# Reading a minibinder interface on a Kurthia LytTr protein

Target, a LytTr DNA-binding domain protein from Kurthia (possibly one domain of it): MKFVVTIDEKIEDIEVHIHAANYSEEVEKLVESLKTPKMKMIAGYREQEVHMLKIEDIFSIFTEDGKVYVQTELEDYQVKKKLYEFESLLYKEFVRVNKSTLVNLQYIQCIRVGLLGTTNLYLENEVCYPISRKYLRELKDRLGIGGNMV

Starting minibinder, 93 residues: EDEDEDERLFAVRHYGDQYEKLLEAVKEALKGDISEEVRRKAEALLEEVREYFGGSKDSYFLAAHLSQREHFQILQKLKRILKELKKAAAKQQ

Folding the sequences together gives this model.
């Protein structure tokens, strides 16, 4: 992706011009990132209580039994947004690792390749998630990992 | 499919190992010189954890049958018990 920034005193508001051969998933993600306000807190629901959770305290966001949860170091909470909404809103902090799970890049402890070639991600709260092949390349890029690990 | 089975086996081994490690650490801490109040609290929390086992003593059986949320909840309870036991032992010195 090529970046050009032009400063002109005559312009009142920032204009964003996207030039692409077609309307791709990359273009769609870019447009959504420009429209979506930065999220600072998430409302988490547990035992009839609403907890305001800071994004930096969240280790993972995942689906289980048709519901979406977030996990902190010590607790989990149900949330009302869909997983794909969090993926869009929190793309700087979180990465998808399988069809049901986003993880906070800051809390990744290690990635291990098993005896059968499977790849698992371990978070600092000692929870593990499988990494699907579809998402492994993007995860490695986000972590700055290359080469022949898998 | 095969990939899902391999992923499940890794999770079972990971959580099973963690349960054994934490349970042994709690067992060792309970041998220490702690107050009866702390001992009762720890034993009550251990009994709560044992209900997840459904009467089984096999940590890997447990690891094979719980969801990720249930694993997380059990591990947090075991860590809290261990922390309380270590804190109590430090106070009695």
């Amino acid at each position: 992706m090529k970046f050009v920034v032009t400063i002109d005193e005559k312009i009142e508001d920032i204009e964003v011009h996207i030039h692409a051969a077609n309307y791709s998933e990359e273009v769609e993600k870019l447009v959504e990132s420009l429209k979506t306000p930065k999220m600072k807190m998430i409302a988490g629901y547990r035992e009839q209580e609403v907890h305001m959770l800071k994004i930096e305290d969240i280790f993972s966001i995942f689906t289980e039994d048709g519901k979406v949860y977030v996990q902190t170091e010590l607790e989990d909470y149900q949330v009302k947004k869909k997983l794909y909404e969090f993926e869009s809103l929190l793309y700087k902090e979180f990465v998808r690792v399988n069809k049901s799970t986003l993880v906070n890049l800051q809390y990744i402890q290690c990635i291990r390749v098993g005896l059968l070639g499977t790849t698992n991600l371990y978070l600092e709260n000692e929870v593990c998630y499988p990494i699907s092949r579809k998402y492994l390349r993007e995860l490695k890029d986000r972590l700055g990992i290359g080469g022949n690990m898998v | 499919e095969d990939e899902d089975e391999d992923e499940r086996l890794f999770a079972v081994r990971h959580y099973g190992d963690q349960y054994e490690k934490l349970l042994e650490a709690v067992k060792e801490a309970l041998k220490g010189d702690i107050s009866e109040e702390v001992r009762r609290k720890a034993e009550a929390l251990l009994e709560e954890v044992r209900e997840y086992f459904g009467g089984s003593k096999d940590s890997y059986f447990l690891a094979a049958h719980l969801s990720q949320r249930e694993h997380f909840q059990i591990l947090q309870k075991l860590k809290r018990i261990l922390k309380e036991l270590k804190k109590a032992a430090a106070k009695q010195q």

The site lay mostly on the target's strands and neighbouring loops. Binder helix 1 ran past target L116, N120, Y122, C128 and P130. Binder helix 4 faced a patch mixing the target's acidic E64, E75, D76 and E126 with its aromatic and aliphatic F62, Y69, L74 and V127. Below, target residues are always labelled as such, and all others belong to the binder.

Every structure and effect here came from computational prediction of the interface, and none was measured. Each mutant was made from, and compared with, the current lead, meaning the best design up to that point.

## The contact faces of helices 1 and 4

D6→I + Q76→T left computed binding about level, so the starting design remained the current lead. In helix 1, isoleucine kept the aspartate's contact with target L116 and also reached target T118. In helix 4, threonine still lay against target L74 but lacked the glutamine's hydrogen bond to the backbone of target E73. Either both changes mattered little or they offset each other.

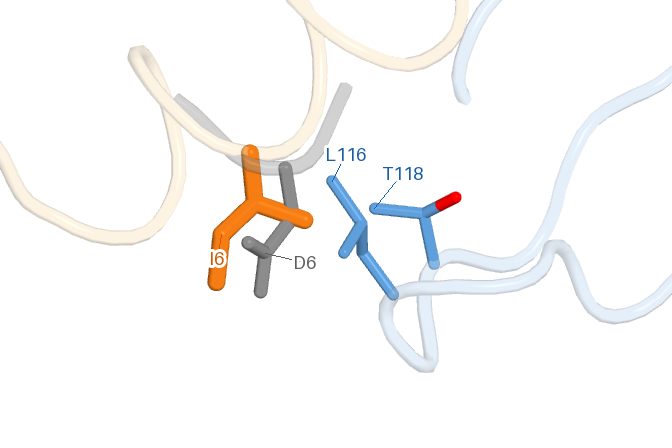
D6→I beside target L116 and T118, with the old side chain gray, the new one orange and target residues blue. In every panel, a dashed line is a polar contact in that particular model; the description keeps to bonds found in a majority of the models.

K57→E + F72→S gave a large predicted loss, and the binder could no longer be placed reliably. K57 was a loop residue without a steady partner on the target, whereas F72 in helix 4 had rested against target Q71, E73, L74, E75 and V127. Trading that broad ring for a small hydroxyl group was the likelier cause.

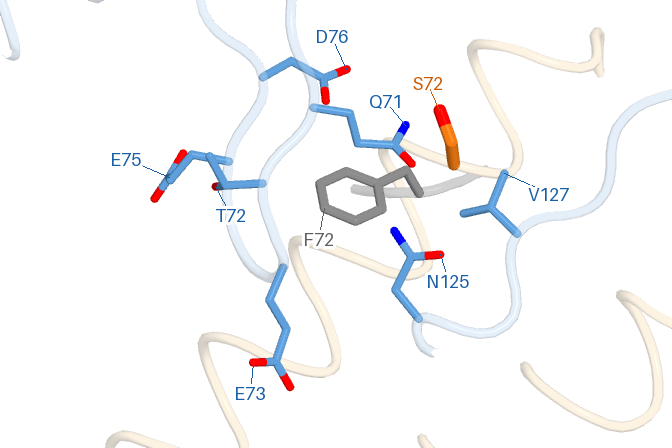
F72→S among target Q71, E73, E75, D76 and V127.

For F10→V + H14→Y, the predicted effect was positive, and this helix 1 pair was carried forward. F10 had leaned on target N120, while the smaller valine only grazed target T118, N120 and Y122. Tyrosine preserved the histidine's contacts with target Y122 and C128 and its hydrogen bond to the backbone of target E126, and added packing against that glutamate. The larger ring may have covered the strand surface better, although neither replacement was tested alone.

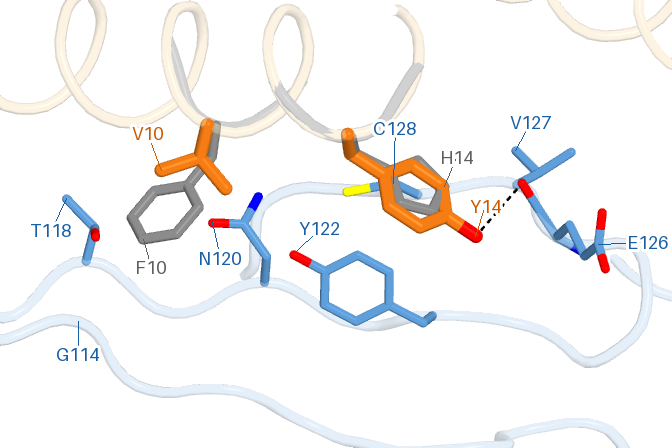
H14→Y and F10→V with target T118, N120, Y122, E126 and C128.

With R69→M + F72→M, computed binding went down sharply. No dependable pose emerged. In the current lead, R69 had lain against target F62, E64 and Y69 and formed a salt bridge with target D76. Methionine offers neither arginine's charge nor phenylalanine's flat face, so either replacement could have been responsible.

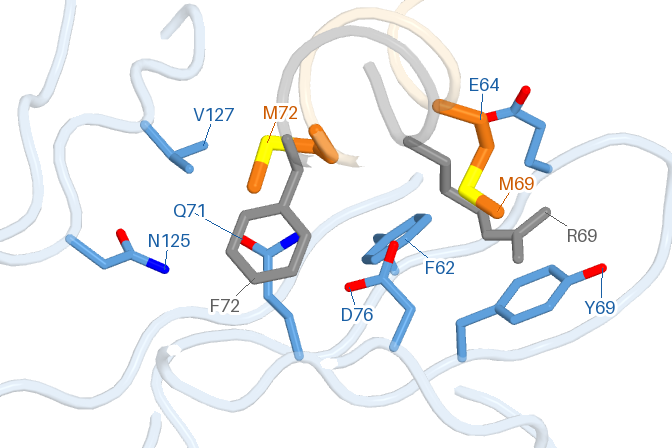
F72→M and R69→M near target F62, E64, Y69, Q71, D76 and V127.

E7→V + Y15→D + F72→K produced a large predicted loss and an uncertain binding mode. E7 had touched target T118 and P130, and Y15 had hydrogen-bonded to the backbone of target C128. Aspartate was probably too short to keep that bond, and lysine put a charge where a ring had met target L74 and V127. The contributions could not be separated.

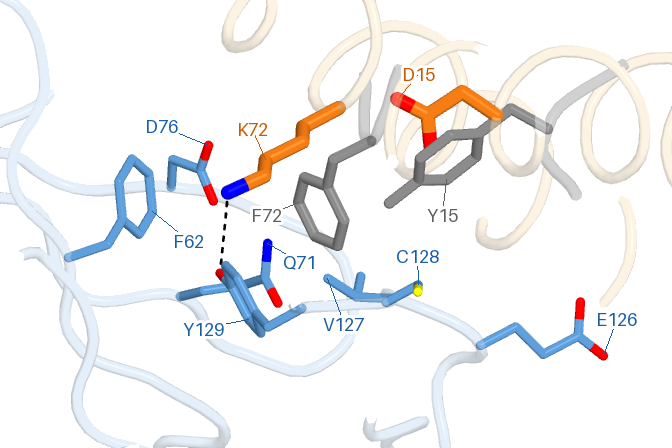
F72→K and Y15→D with target Q71, D76, V127, C128 and Y129.

The predicted effect of E3→L + V10→F + F72→S was strongly negative, with no trustworthy complex to inspect. E3 and V10 had only brushed the target, and phenylalanine at 10 simply restored the starting residue. Suspicion therefore fell again on serine at 72.

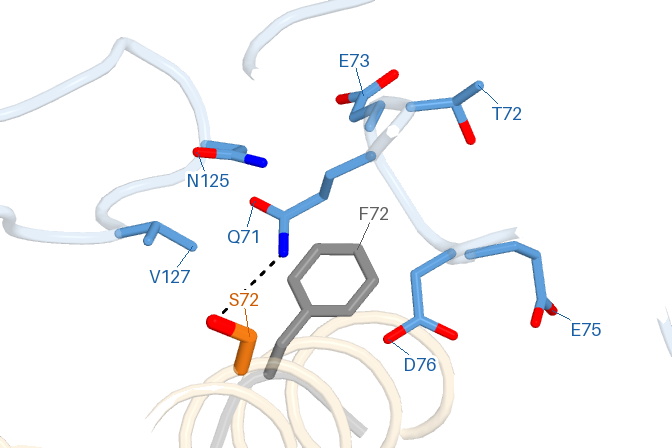
F72→S beside target Q71, E73, E75, N125 and V127.

## Helix 4 and the acidic patch

R69→K + Q73→V + Q76→M made no appreciable difference to computed binding and was not kept. Lysine retained the salt bridge to target D76 and the packing against target F62 and Y69, suggesting that another long cation could stand in for arginine. Valine gave up Q73's hydrogen bond to target D76. Methionine lost the bond to the backbone of target E73 but touched target L74 and N125. Nearby, Q68 exchanged its hydrogen bonds with target Q71 and Y129 for one to the backbone of target C128.

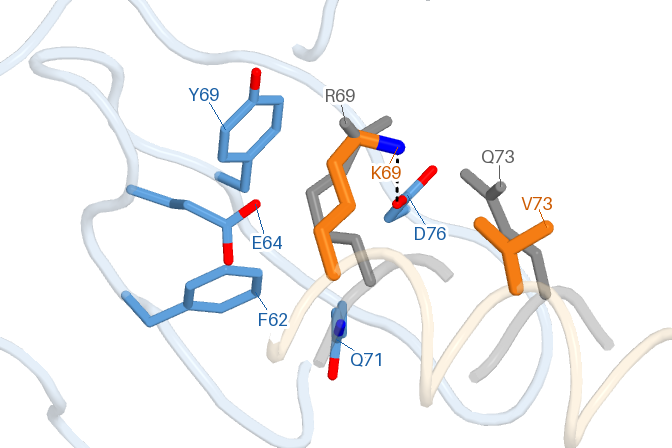
R69→K and Q73→V facing target F62, E64, Y69, Q71 and D76.

E7→D + V10→I + R69→M sent computed binding far down and left the pose unresolved. The helix 1 replacements were chemically conservative, whereas methionine removed the charge that had paired with target D76. That made position 69 the main suspect, without isolating it.

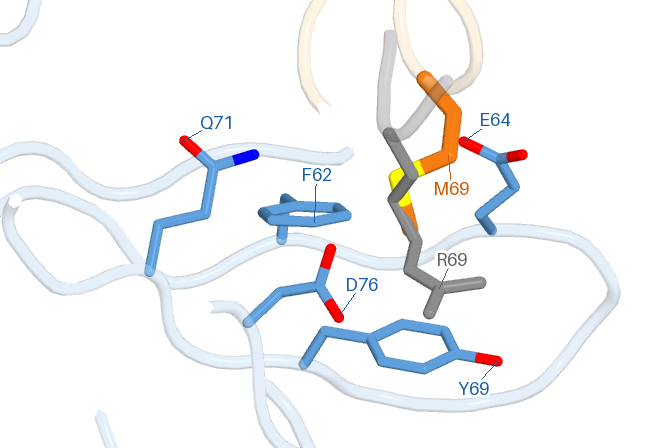
R69→M with target F62, E64, Y69, Q71 and D76.

E3→L + K79→R + R80→K brought a predicted gain and became the current lead. In the N-terminal loop, leucine settled against target P130, where glutamate had only skimmed target T118 and R133. Arginine at 79 kept the salt bridge to target E126 and added packing against it. Lysine at 80 paired with target E75, while R80 had lacked a steady contact in the preceding lead. L9 also picked up target L116, and Y14 target V127. Both nonpolar contact and charge pairing plausibly helped.

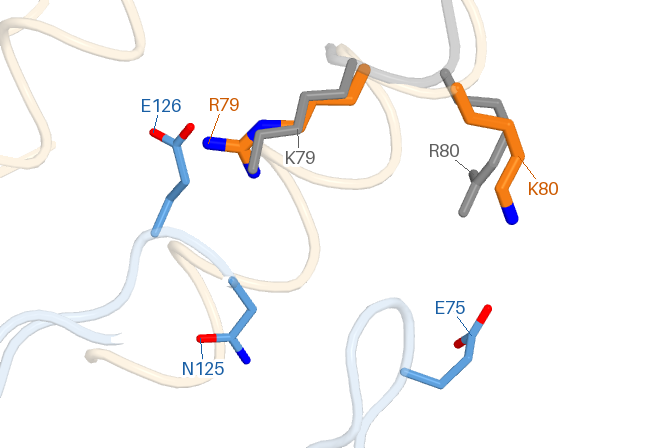
K79→R and R80→K beside target E75, N125 and E126.

D33→N + Q76→L resulted in a large predicted loss. Loop position 33 had no steady target contact before or after. Leucine stayed against target L74 but dropped the hydrogen bond to the backbone of target E73, and the bonds from Q18 to target E126 and from Q68 to target Q71 also disappeared. Mutants with threonine or methionine at 76 had shed the bond to target E73 at no net cost, so its absence alone did not explain this result.

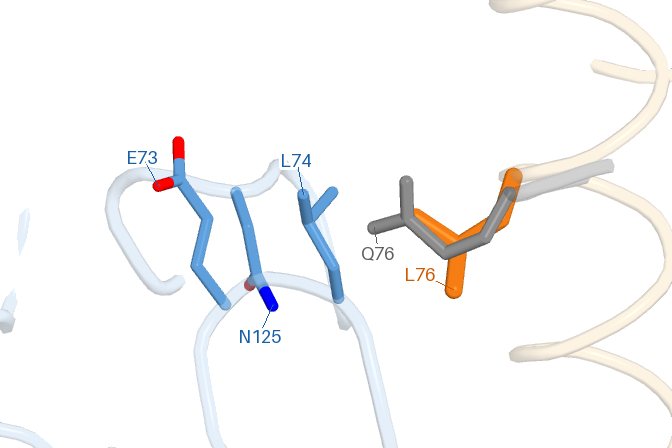
Q76→L next to target E73, L74 and N125.

## Polar contacts on helix 1 and at the start of helix 4

Computed binding fell steeply with D6→E + E7→D + Q18→N. Position 6 still touched target L116, but the shortened residue 7 let go of target P130. Asparagine at 18 lay against target E126 without the glutamine's hydrogen bond to its backbone. The binder shifted, and Y14 and Y15 lost some packing, perhaps because the shorter side chains no longer held helix 1 in place.

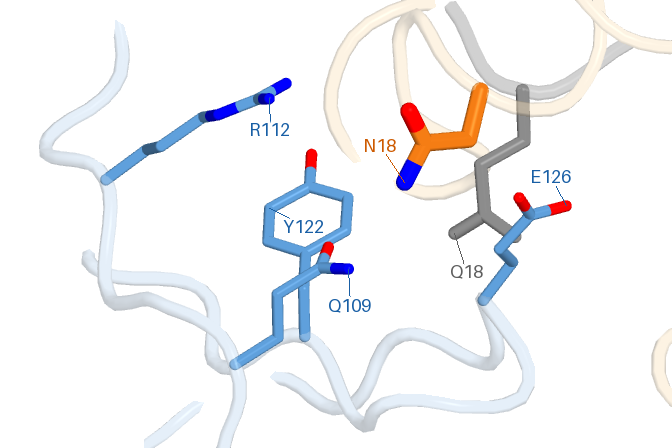
Q18→N with target Q109, R112, Y122 and E126, the old binder overlaid on the new pose.

S67→H + Q68→L had a strongly negative predicted effect, and no convincing arrangement was found. S67, in the loop before helix 4, had hydrogen-bonded to target E64, and Q68 to target Q71 and Y129. A leucine side chain cannot make such bonds, and histidine is much bulkier than serine, so either could have disrupted this polar corner.

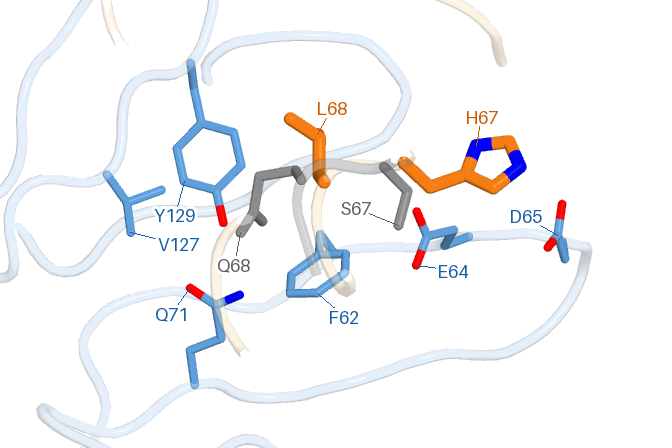
Q68→L and S67→H near target F62, E64, Q71, V127 and Y129.

L3→I + R69→I led to a large predicted loss. Isoleucine at 3 kept target P130 and added target N98. Isoleucine at 69 still lay against target F62, E64 and Y69, but the salt bridge to target D76 was gone, along with some helix 1 contacts. Set beside the tolerated lysine, this suggested that nonpolar packing at 69 was insufficient without the charge.

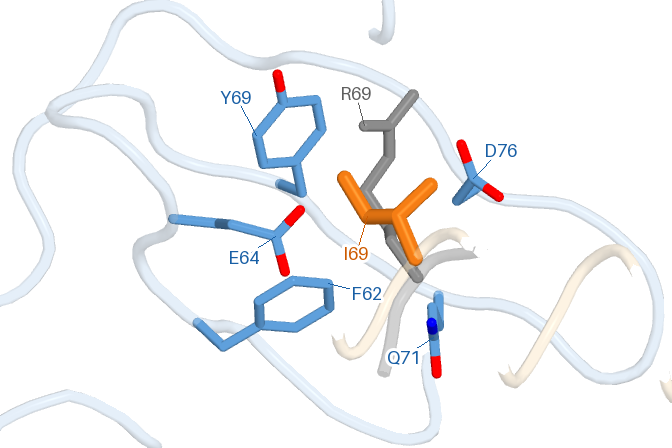
R69→I against target F62, E64, Y69, Q71 and D76.

## The middle of helix 4 and the neighbouring helix 1 face

For Q68→A + F72→Q + Q76→L, computed binding went far down. Alanine lost all of Q68's steady contacts, including the hydrogen bonds to target Q71 and Y129. In a shifted pose, glutamine at 72 touched target V127 and Y129, a narrower footprint than the ring's, and leucine at 76 met target Q71 and L74. None of the new side chains supplied the missing hydrogen bonds, which may have been the problem.

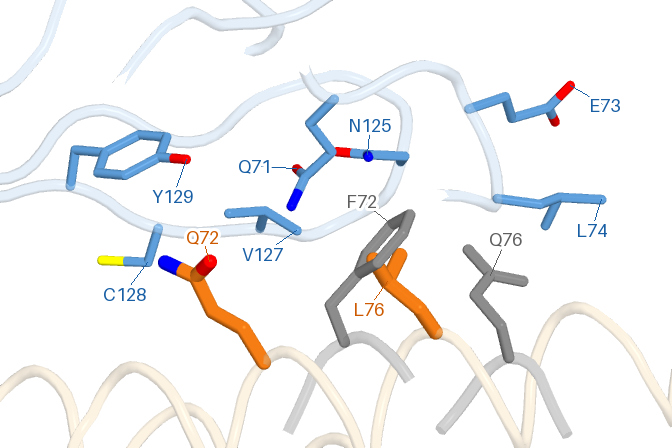
F72→Q and Q76→L with target Q71, L74, V127 and Y129.

Q18→M + R69→D + K80→L caused a large predicted loss, leaving no reliable pose. Q18 had bonded to the backbone of target E126, and R69 and K80 had formed salt bridges with target D76 and E75, respectively. The replacements removed all those groups, and aspartate was probably also repelled by target E64 and D76.

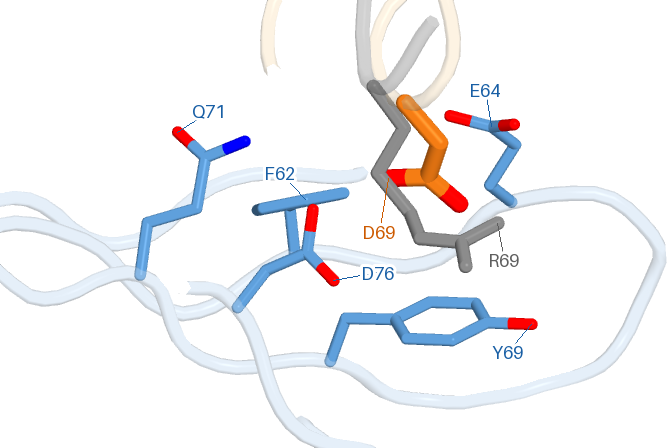
R69→D with target F62, E64, Y69 and D76, the mutant overlaid on the earlier design's pose.

With D6→W + A11→L + F72→L, the predicted effect was heavily negative. Tryptophan touched target L116 just as aspartate had, and leucine at 11 firmed up a glancing contact with target C128. Leucine at 72 kept target Q71, E75 and V127 but lost target L74, D76 and N125, while R69 came close to the like-charged target R46. Reduced coverage at 72 was a plausible contributor.

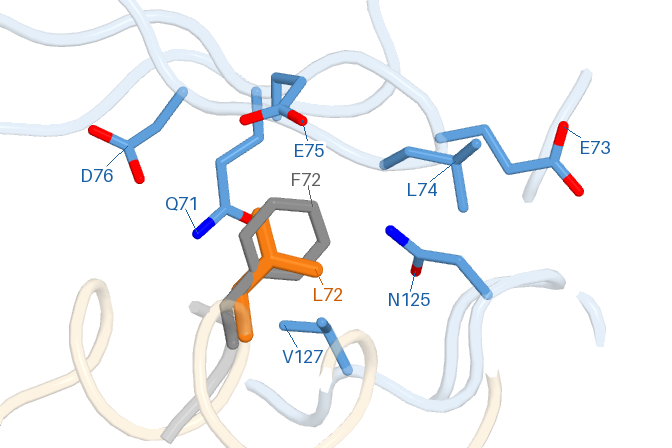
F72→L among target Q71, L74, E75, D76, N125 and V127.

E70→Q + F72→Q + Q76→L raised computed binding, and the mutant became the current lead. Position 70 made no steady target contact in either form. The pose shifted, and glutamine at 72 traded the ring's broad packing for hydrogen bonds to target Q71 and Y129 while lying against target V127 and Y129. Leucine at 76 lost the bond to target E73 but covered target Q71, L74, E75 and N125, much of the ring's former territory.

The pair thus appeared to share the work, which could explain why leucine at 76 had fared badly beside F72. Yet the same pair had given a large predicted loss alongside Q68→A. Keeping Q68, removing the charge of E70 near an acidic surface, or both could have made the difference.

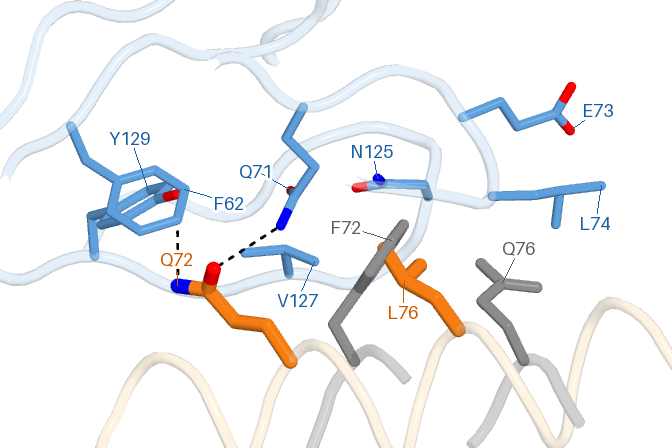
F72→Q and Q76→L beside target Q71, L74, N125, V127 and Y129.

L9→A + A11→Q was about neutral in predicted effect, and the current lead stood. Alanine at 9 reduced the packing against target L116 to a light touch. Glutamine at 11 just reached target C128, Y129 and P130, where alanine had made no steady contact. Both positions seemed peripheral, unless their effects cancelled.

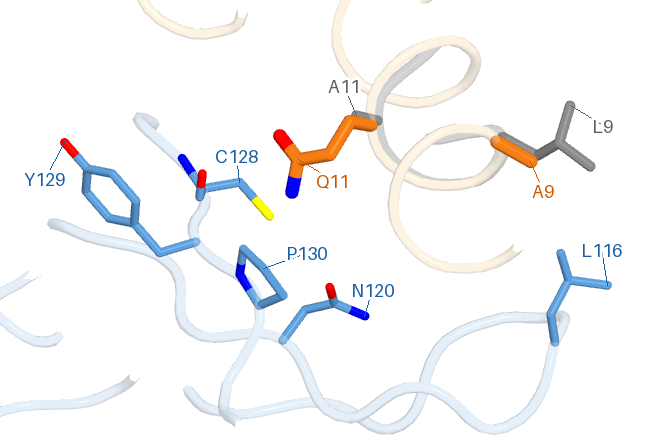
A11→Q and L9→A with target L116, C128, Y129 and P130.

## The whole interface

The best design overall carried E3→L + F10→V + H14→Y + E70→Q + F72→Q + Q76→L + K79→R + R80→K. It showed a large predicted gain over the start, and its interface was modelled with confidence.

Final sequence: EDLDEDERLVAVRYYGDQYEKLLEAVKEALKGDISEEVRRKAEALLEEVREYFGGSKDSYFLAAHLSQRQHQQILLKLRKILKELKKAAAKQQ

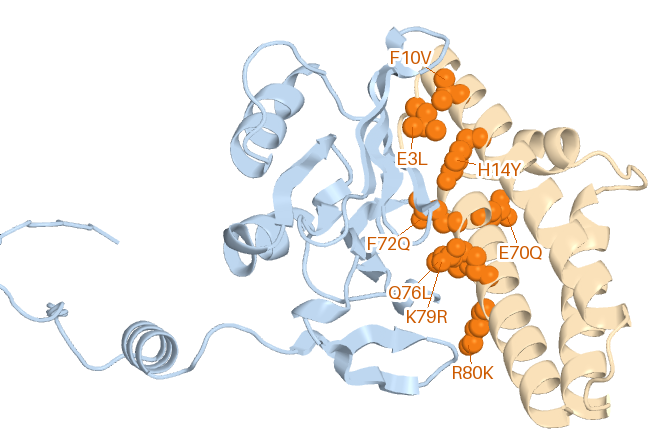
The final complex, with the target pale blue, the binder pale orange and side chains that differ from the start as orange spheres.

On helix 4, the predictions favored long, positively charged side chains opposite the target's acids. The clearest case was position 69, where arginine or lysine could lie along target F62 and Y69 and pair with target D76. In the final design, R79, K80 and K83 continued the pattern with target E126, E75 and E73, respectively.

They also favored covering the surface around target L74 and V127, either with phenylalanine at 72 or, in the best design, with a hydrogen-bonding glutamine at 72 and leucine at 76. That combination gave a predicted gain only with Q68 and Q70 present, although neither was among the final contacts.

On helix 1, the favored arrangement had tyrosines at 14 and 15 hydrogen-bonding to the backbone of target E126 and C128. Around them, L3 and E7 met target P130, and D6, L9 and V10 met target L116.

The predictions argued against an uncharged or acidic residue at 69, against replacing F72 without compensation at 76, against stripping the polar groups around 67 and 68, and against shortening E7 and Q18. Because every mutant combined replacements, these preferences remained inferences about individual positions.